Side-chain changes in a minibinder for an Oceanospirillaceae histidine kinase

The target was a protein from Oceanospirillaceae annotated as a histidine kinase, and the sequence used may be just one of its domains. The site lay mainly on loops, with aromatic and aliphatic side chains set among charged ones.

Target sequence: MNTVCRYTIVCPLMLLPFTVQADADWSLSLVSDYRYNGVSQSEGRAALQAGAGYGFDNGIYTGVWGSNARYNDDSVMEADVYAGYAFPLTSSVAADIGYGRYHYLFSDRVGDFNYDEYYAGLQFAGSTSLYYYYTDDYLGMDIAQNIYKLSHTQPLGDYVLRVAVAQTEVDQPGLYGDEEEYQYGDISLSRNFSGTALTVGIMATSLDEEDRDYADDVVYIGISQALPAFR

Starting sequence of the 86-residue minibinder: LPENPKGLFKQEFPDGSKMYMWEEGDKEKALVVVKDKEILILLDKKVKNPMEFAIFYAKAKQILDELKEKGLDAGLEIKYKSLNDL

Here is the predicted structure of the unmutated complex.
Amino acid sequence: MNTVCRYTIVCPLMLLPFTVQADADWSLSLVSDYRYNGVSQSEGRAALQAGAGYGFDNGIYTGVWGSNARYNDDSVMEADVYAGYAFPLTSSVAADIGYGRYHYLFSDRVGDFNYDEYYAGLQFAGSTSLYYYYTDDYLGMDIAQNIYKLSHTQPLGDYVLRVAVAQTEVDQPGLYGDEEEYQYGDISLSRNFSGTALTVGIMATSLDEEDRDYADDVVYIGISQALPAFR
Amino acid sequence: LPENPKGLFKQEFPDGSKMYMWEEGDKEKALVVVKDKEILILLDKKVKNPMEFAIFYAKAKQILDELKEKGLDAGLEIKYKSLNDL
Repeated sequence: MNTVCRYTIVCPLMLLPFTVQADADWSLSLVSDYRYNGVSQSEGRAALQAGAGYGFDNGIYTGVWGSNARYNDDSVMEADVYAGYAFPLTSSVAADIGYGRYHYLFSDRVGDFNYDEYYAGLQFAGSTSLYYYYTDDYLGMDIAQNIYKLSHTQPLGDYVLRVAVAQTEVDQPGLYGDEEEYQYGDISLSRNFSGTALTVGIMATSLDEEDRDYADDVVYIGISQALPAFR
Repeated sequence: LPENPKGLFKQEFPDGSKMYMWEEGDKEKALVVVKDKEILILLDKKVKNPMEFAIFYAKAKQILDELKEKGLDAGLEIKYKSLNDL
């Protein structure tokens, strides 16, 4: 009866398209460098990442995601929860609104950095998306952050090309050098081998190299396994 | 101003400003300056990622909370300034 498109739910962390499914799904990934909009969250080190999500038939979804991270030589764990609502606007355009909360664990100083984030997006023909992310409490600092992200996924035979660009704006001078904004770009190529995906990509930011720590241009690799839901 | 139980080093200057240096072994140092209606965080290097900034901001917020607890502040705000901006 209702053949309205299903939406991809992968992760609320701004790097991935969302797919909404009626069932739970799981992912496990190993990446050479965990980057959040071009800025390393692992001080350039490898990260093990896991996520799980559940989508309801009405378009409501929820999930969790986690990764090891490293800040100022402290090893920490990031654990995120999210929930949202994805719904069609037309036969080829879907809307998505949601909420997530970032948690930082296993260091005495990072537990104060937990914060909420809200997002809204449009997904076009299931391949191109435009997202807006907002928090008024970035890393627990009462600092507003706005992120605008455009992404595109293009199948190329057995490969998938992904391109993303984003602009990040904060209302605090000094957080990103002398400017209150920066741009980020990401291009990656992935290939699936029997449910295991291998990814190689590049990231770059508009941040000055002499003013950046772990925001340098990077070539990265990743391996991931998506697991179907248990029914 | 309140003593810092976490190893802040306090110094007062002739213009009335007060400076706290946060030191945790040899790893992290920040200067937290309290003057007028501002708490100004001064770093001895440029901050290059948001988590490093947040660590120093949390220390300044600790100082602000202690001042508020003692009734010494209405309207103090936390500000950041790089030493390169001086």

All structures and effects were computed, and none was confirmed by experiment. Each trial changed the binder and was compared with the parent sequence, meaning the best design up to that point.

Trial 1. N49Y+F53Q+D85R was predicted to leave the stability of the complex about the same. It put a ring into one binder loop, removed a ring from the helix and reversed a charge near the C-terminus. Neither the starting design nor this variant docked in a reliable orientation, so there were no contacts to interpret.

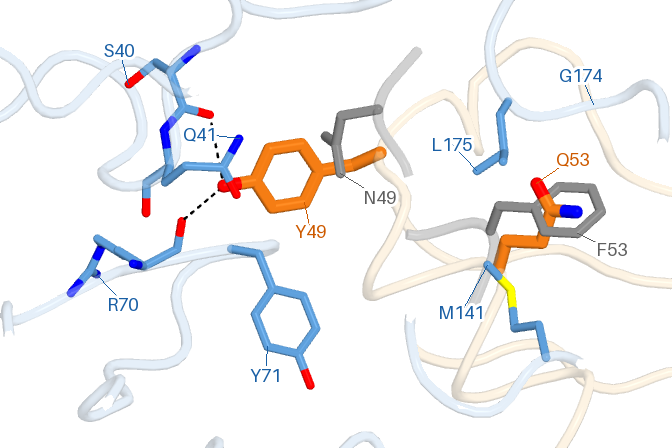
F53Q and N49Y are shown with target Tyr71, Met141 and Leu175, with old side chains in gray, new ones in orange and target residues in blue. Each close-up shows one of several predicted models, with close polar atoms joined by dashes; the description keeps to bonds found in a majority of the models.

Trial 2. E28Q+I55L made no appreciable difference to predicted stability. Removing a charge from the third strand and shifting the branch point of a helix side chain were both mild changes, and the binder's placement remained uncertain.

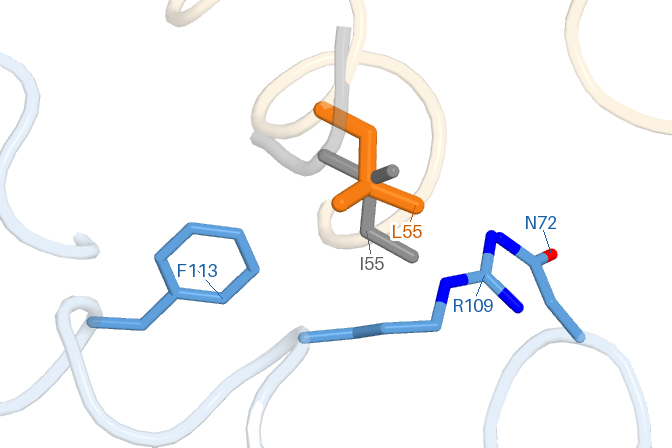
I55L is shown with target Asn72, Arg109 and Phe113.

Trial 3. E24N+F53K+Y80H was predicted to destabilize the complex. The second strand lost an acid, the helix traded a hydrophobic ring for a positive charge, and the fifth strand received a smaller ring. With no dependable docking before or after, the cause could not be traced.

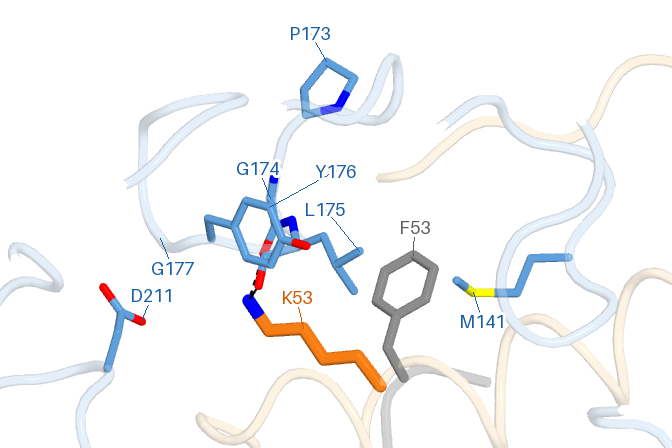
F53K is shown with target Met141, Gly174 and Leu175.

Trial 4. K46L+N49R+A54S was also predicted to destabilize the complex. It moved a positive charge along the loop preceding the helix and added a hydroxyl to the helix itself. Again no trustworthy contacts explained the result, and the starting design remained the parent sequence.

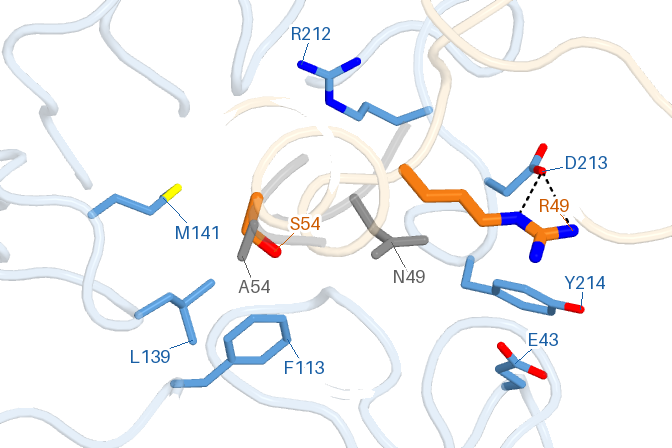
A54S and N49R are shown with target Phe113, Leu139, Met141 and Asp213.

Trial 5. K35G+V47P+N49Q was predicted to stabilize the complex, and it became the parent sequence. The binder now settled into a defined position. Among its changed loop residues, Gln49 lay against target Tyr71, Pro47 grazed target Gly174, Asp211 and Arg212, and Gly35 made no lasting contact. Proline may have stiffened the approach to the helix while the longer glutamine reached the tyrosine ring, but no change was tested alone.

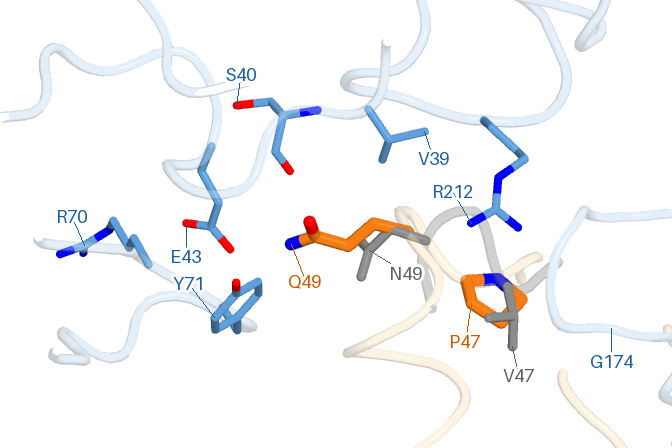
N49Q and V47P are shown with target Tyr71, Gly174 and Arg212.

Trial 6. With I55L+D85E, the complex was predicted to be about as stable as before. In the helix, Ile55 had rested on target Phe113, and leucine kept that contact while also reaching target Arg109. Either aliphatic shape seemed to suit the ring. Near the binder's tail, Glu85 stayed close to the like charge of target Asp178, just as Asp85 had.

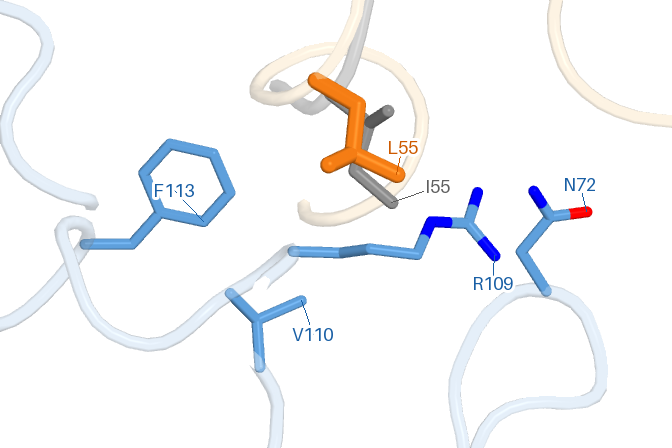
I55L is shown with target Arg109 and Phe113.

Trial 7. E24R+D26V+A54S was predicted to destabilize the complex. The defined docking disappeared. Binder Ala54 had nestled against target Phe113, Leu139 and Met141, where a hydroxyl would probably be buried without a good partner. In addition, strand residue Glu24 had brushed target Arg109, so reversing its charge may have caused repulsion. Binder Asp26, in a loop, had no persistent contact to lose.

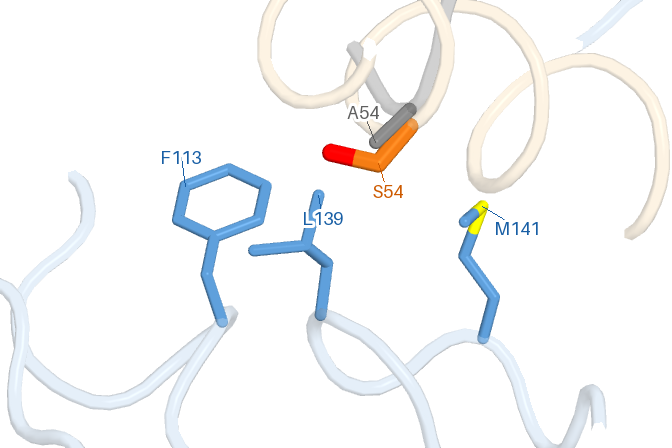
A54S is shown with target Phe113, Leu139 and Met141.

Trial 8. A less stable complex was predicted for D26H+P50Y+F53Y. At the start of the helix, Pro50 had met target Tyr138, and a turn later Phe53 had covered target Met141, Gln172, Gly174 and Leu175. The variant could not be placed reliably. A bulky ring at position 50 or an added hydroxyl at 53 may have fitted this largely nonpolar surface poorly, although the loop change could not be excluded.

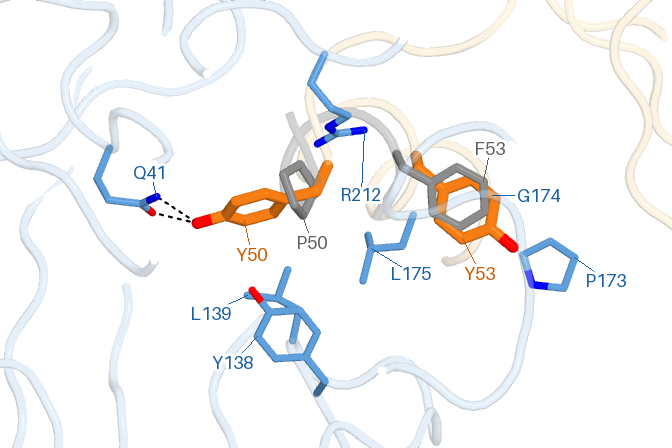
P50Y and F53Y are shown with target Tyr138, Leu139, Gly174 and Leu175.

Trial 9. M51W+Y57H was predicted to destabilize the complex. Helix residue Met51 had reached among target Tyr71, Tyr104, Val110, Phe113 and Leu139, while binder Tyr57 had lain on target Met141 and Ile143. No clear orientation survived. A flexible methionine can follow the shape of such a hydrophobic pocket, and the larger, rigid tryptophan plausibly could not.

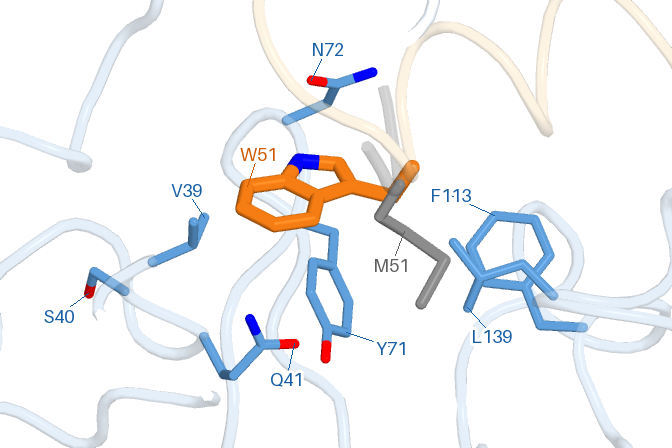
M51W is shown with target Tyr71, Phe113 and Leu139.

Trial 10. Q49D+Y57V lowered the predicted stability of the complex. Both side chains became shorter, and the binder's position became uncertain. Aspartate may have been too short and too charged to replace Gln49 against target Tyr71. Valine, which favors helices only weakly, may also have been a poor substitute for Tyr57 on target Met141 and Ile143.

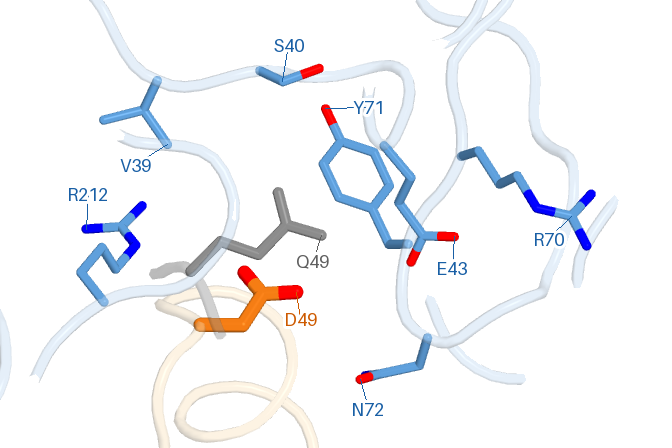
Q49D is shown with target Glu43, Tyr71 and Asn72.

Trial 11. P50Q+D85E was predicted to be roughly neutral for the complex. Where binder Pro50 had simply touched target Tyr138, glutamine hydrogen-bonded to it and lay against target Leu175 and Tyr176. Binder Glu85 again sat near target Asp178. The extra contacts brought no net gain, perhaps because fixing a flexible polar side chain in place has its own cost, and the parent sequence was kept.

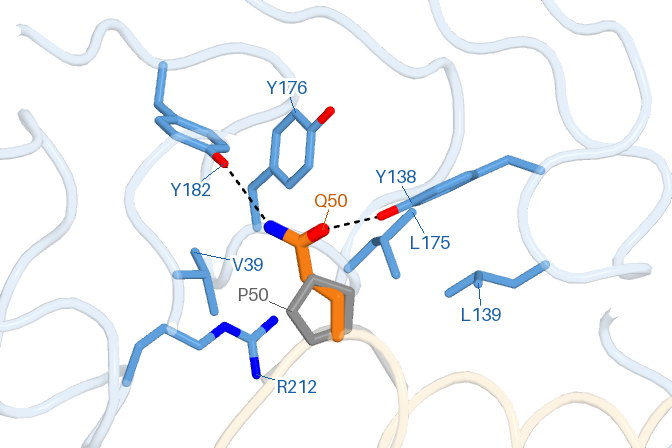
P50Q is shown with target Tyr138, Leu175 and Tyr176.

Trial 12. Q49S+E52N+Y80H was predicted to destabilize the complex. The binder lost its settled placement. Serine offered less reach than Gln49 toward target Tyr71, and histidine offered less nonpolar surface than strand residue Tyr80 had laid on target Pro173 and Gly174. Either could have mattered. Helix residue Glu52 had only skimmed target Asn72.

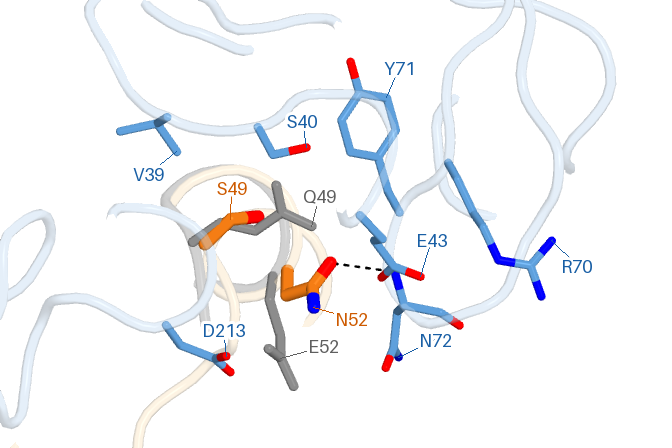
Q49S and E52N are shown with target Glu43, Tyr71 and Asn72.

Trial 13. For P47I+Q49V+E52K, the prediction was a destabilized complex. Reliable docking was lost here too. Binder Pro47 and Glu52 had touched the target only lightly, but replacing the proline may have loosened the loop as valine shortened the side chain facing target Tyr71. Both products of that loop's earlier reshaping were removed together, so their effects could not be separated.

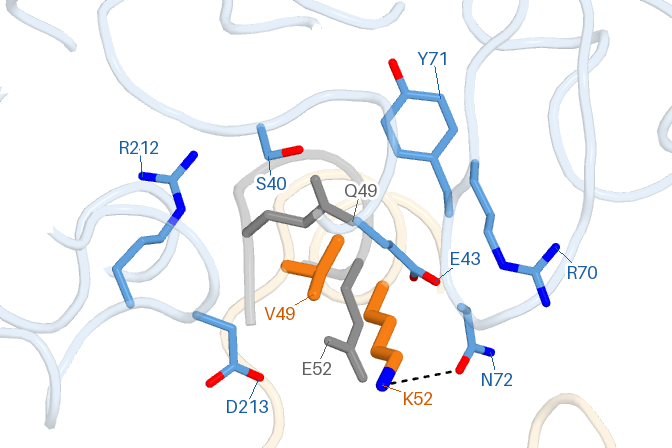
Q49V and E52K are shown with target Glu43, Tyr71 and Asn72.

Trial 14. D26Q+F53H+Y57W was predicted to destabilize the complex. Besides neutralizing a loop acid, it altered the two helix rings that had shared target Met141, and no definite arrangement remained. Histidine probably covered that residue and target Leu175 less well than Phe53, and tryptophan may have crowded the space beside target Ile143.

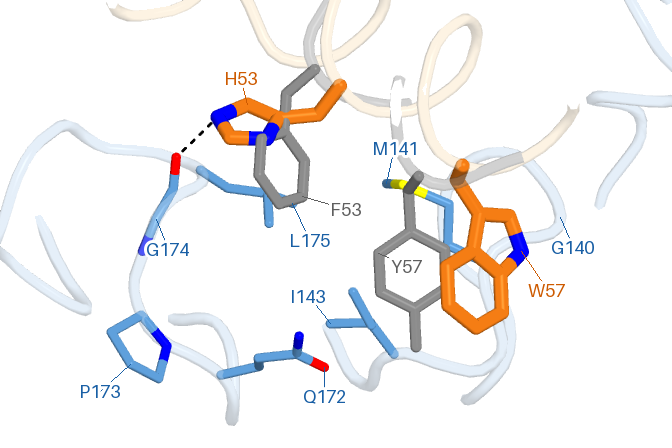
F53H and Y57W are shown with target Met141, Ile143 and Leu175.

Trial 15. L67F+L76K was predicted to stabilize the complex greatly, and it became the parent sequence. Neither position, 67 in the helix or 76 in a loop, made steady contact with the target before or after, yet the binder shifted. Its Lys6 formed a salt bridge with target Asp211, its Gly7 backbone hydrogen-bonded to target Asp178, and its Phe9 met target Ile143. In exchange, binder Lys46 gave up a salt bridge with target Asp178, binder Lys48 left target Tyr214, and binder Gln49 left target Tyr71. The effect was presumably indirect, perhaps through the binder's internal packing, and could not be assigned to either change.

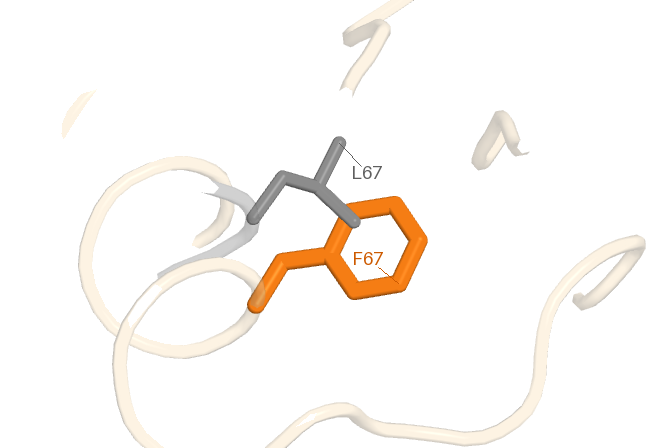
L67F is shown, with no target residue near enough to be drawn.

Trial 16. K6R+Y57E left the predicted stability of the complex essentially unchanged. Arginine preserved the loop's salt bridge with target Asp211, and Glu57 rested on target Met141 as the tyrosine had. Elsewhere, binder Ile55 reached target Arg109, and binder Glu23 moved away from the like charge of target Asp211. In this orientation, either base seemed to serve at position 6, and position 57 did not appear to need a ring. The parent sequence was retained.

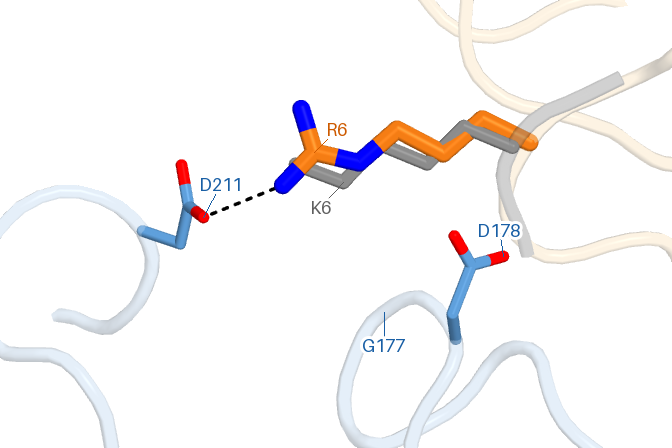
K6R is shown with target Gly177, Asp178 and Asp211.

Trial 17. Q11E+K48R+P50E was predicted to destabilize the complex severely. In the first strand, Gln11 had hydrogen-bonded to the backbone of target Met141, whereas glutamate, which cannot donate such a bond, lost contact. Loop residue Arg48 kept lysine's backbone pairing with target Asp213, adding a salt bridge to it and hydrogen bonds to the backbone of target Glu209 and Glu210. Binder Glu50 kept proline's contacts with target Tyr138 and Leu175, hydrogen-bonded to the former and reached target Tyr176.

The binder also shifted, gaining polar contacts through its Glu28, Lys46 and Gln49 but losing those made by its Lys6, Gly7 and Phe9. Those losses, and possibly partial burial of the charge at position 50, seemed to outweigh the new bonds.

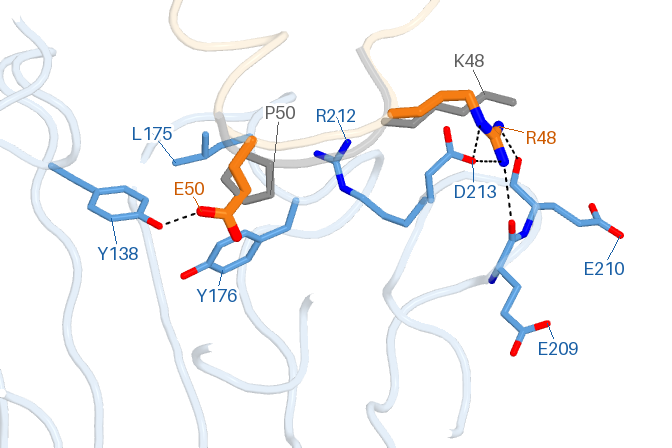
P50E and K48R are shown with target Tyr138, Leu175, Arg212 and Asp213.

The best design overall came from trial 15 and carried K35G+V47P+N49Q+L67F+L76K. It was predicted to form a far more stable complex than the starting design, with a confidently modelled interface.

Final sequence: LPENPKGLFKQEFPDGSKMYMWEEGDKEKALVVVGDKEILILLDKKPKQPMEFAIFYAKAKQILDEFKEKGLDAGKEIKYKSLNDL

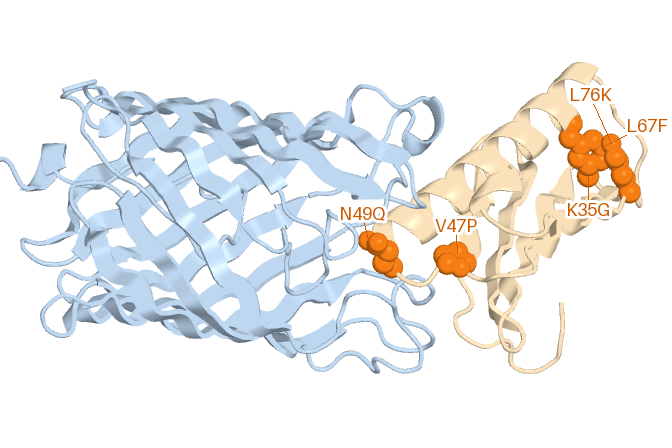
The whole final complex is shown with the target in pale blue, the binder in pale orange and side chains that differ from the start as orange spheres.

For this target, the predictions favored a hydrophobic helix face against its Tyr71, Tyr104, Phe113, Leu139, Met141 and Leu175. On the binder, that meant flexible Met51, nonpolar Phe53, small Ala54 and an aliphatic residue at 55, preceded by proline or glutamine at 50. Around this core, they favored a base at binder position 6 for target Asp211, Phe9 against target Ile143, a hydrogen-bond donor at 11 for the target Met141 backbone, and Lys48 pairing its backbone with target Asp213. Binder Gly35, Pro47, Gln49, Phe67 and Lys76 were worth keeping in the groups in which they arrived.

The predictions disfavored variants with a bulky ring at binder position 50 or 51, a more polar residue at 53 or 54, or acids at 11 and 50, although each was tested only alongside other changes. Above all, they did not favor adding polar contacts at the expense of those made by the binder's N-terminal loop and first strand.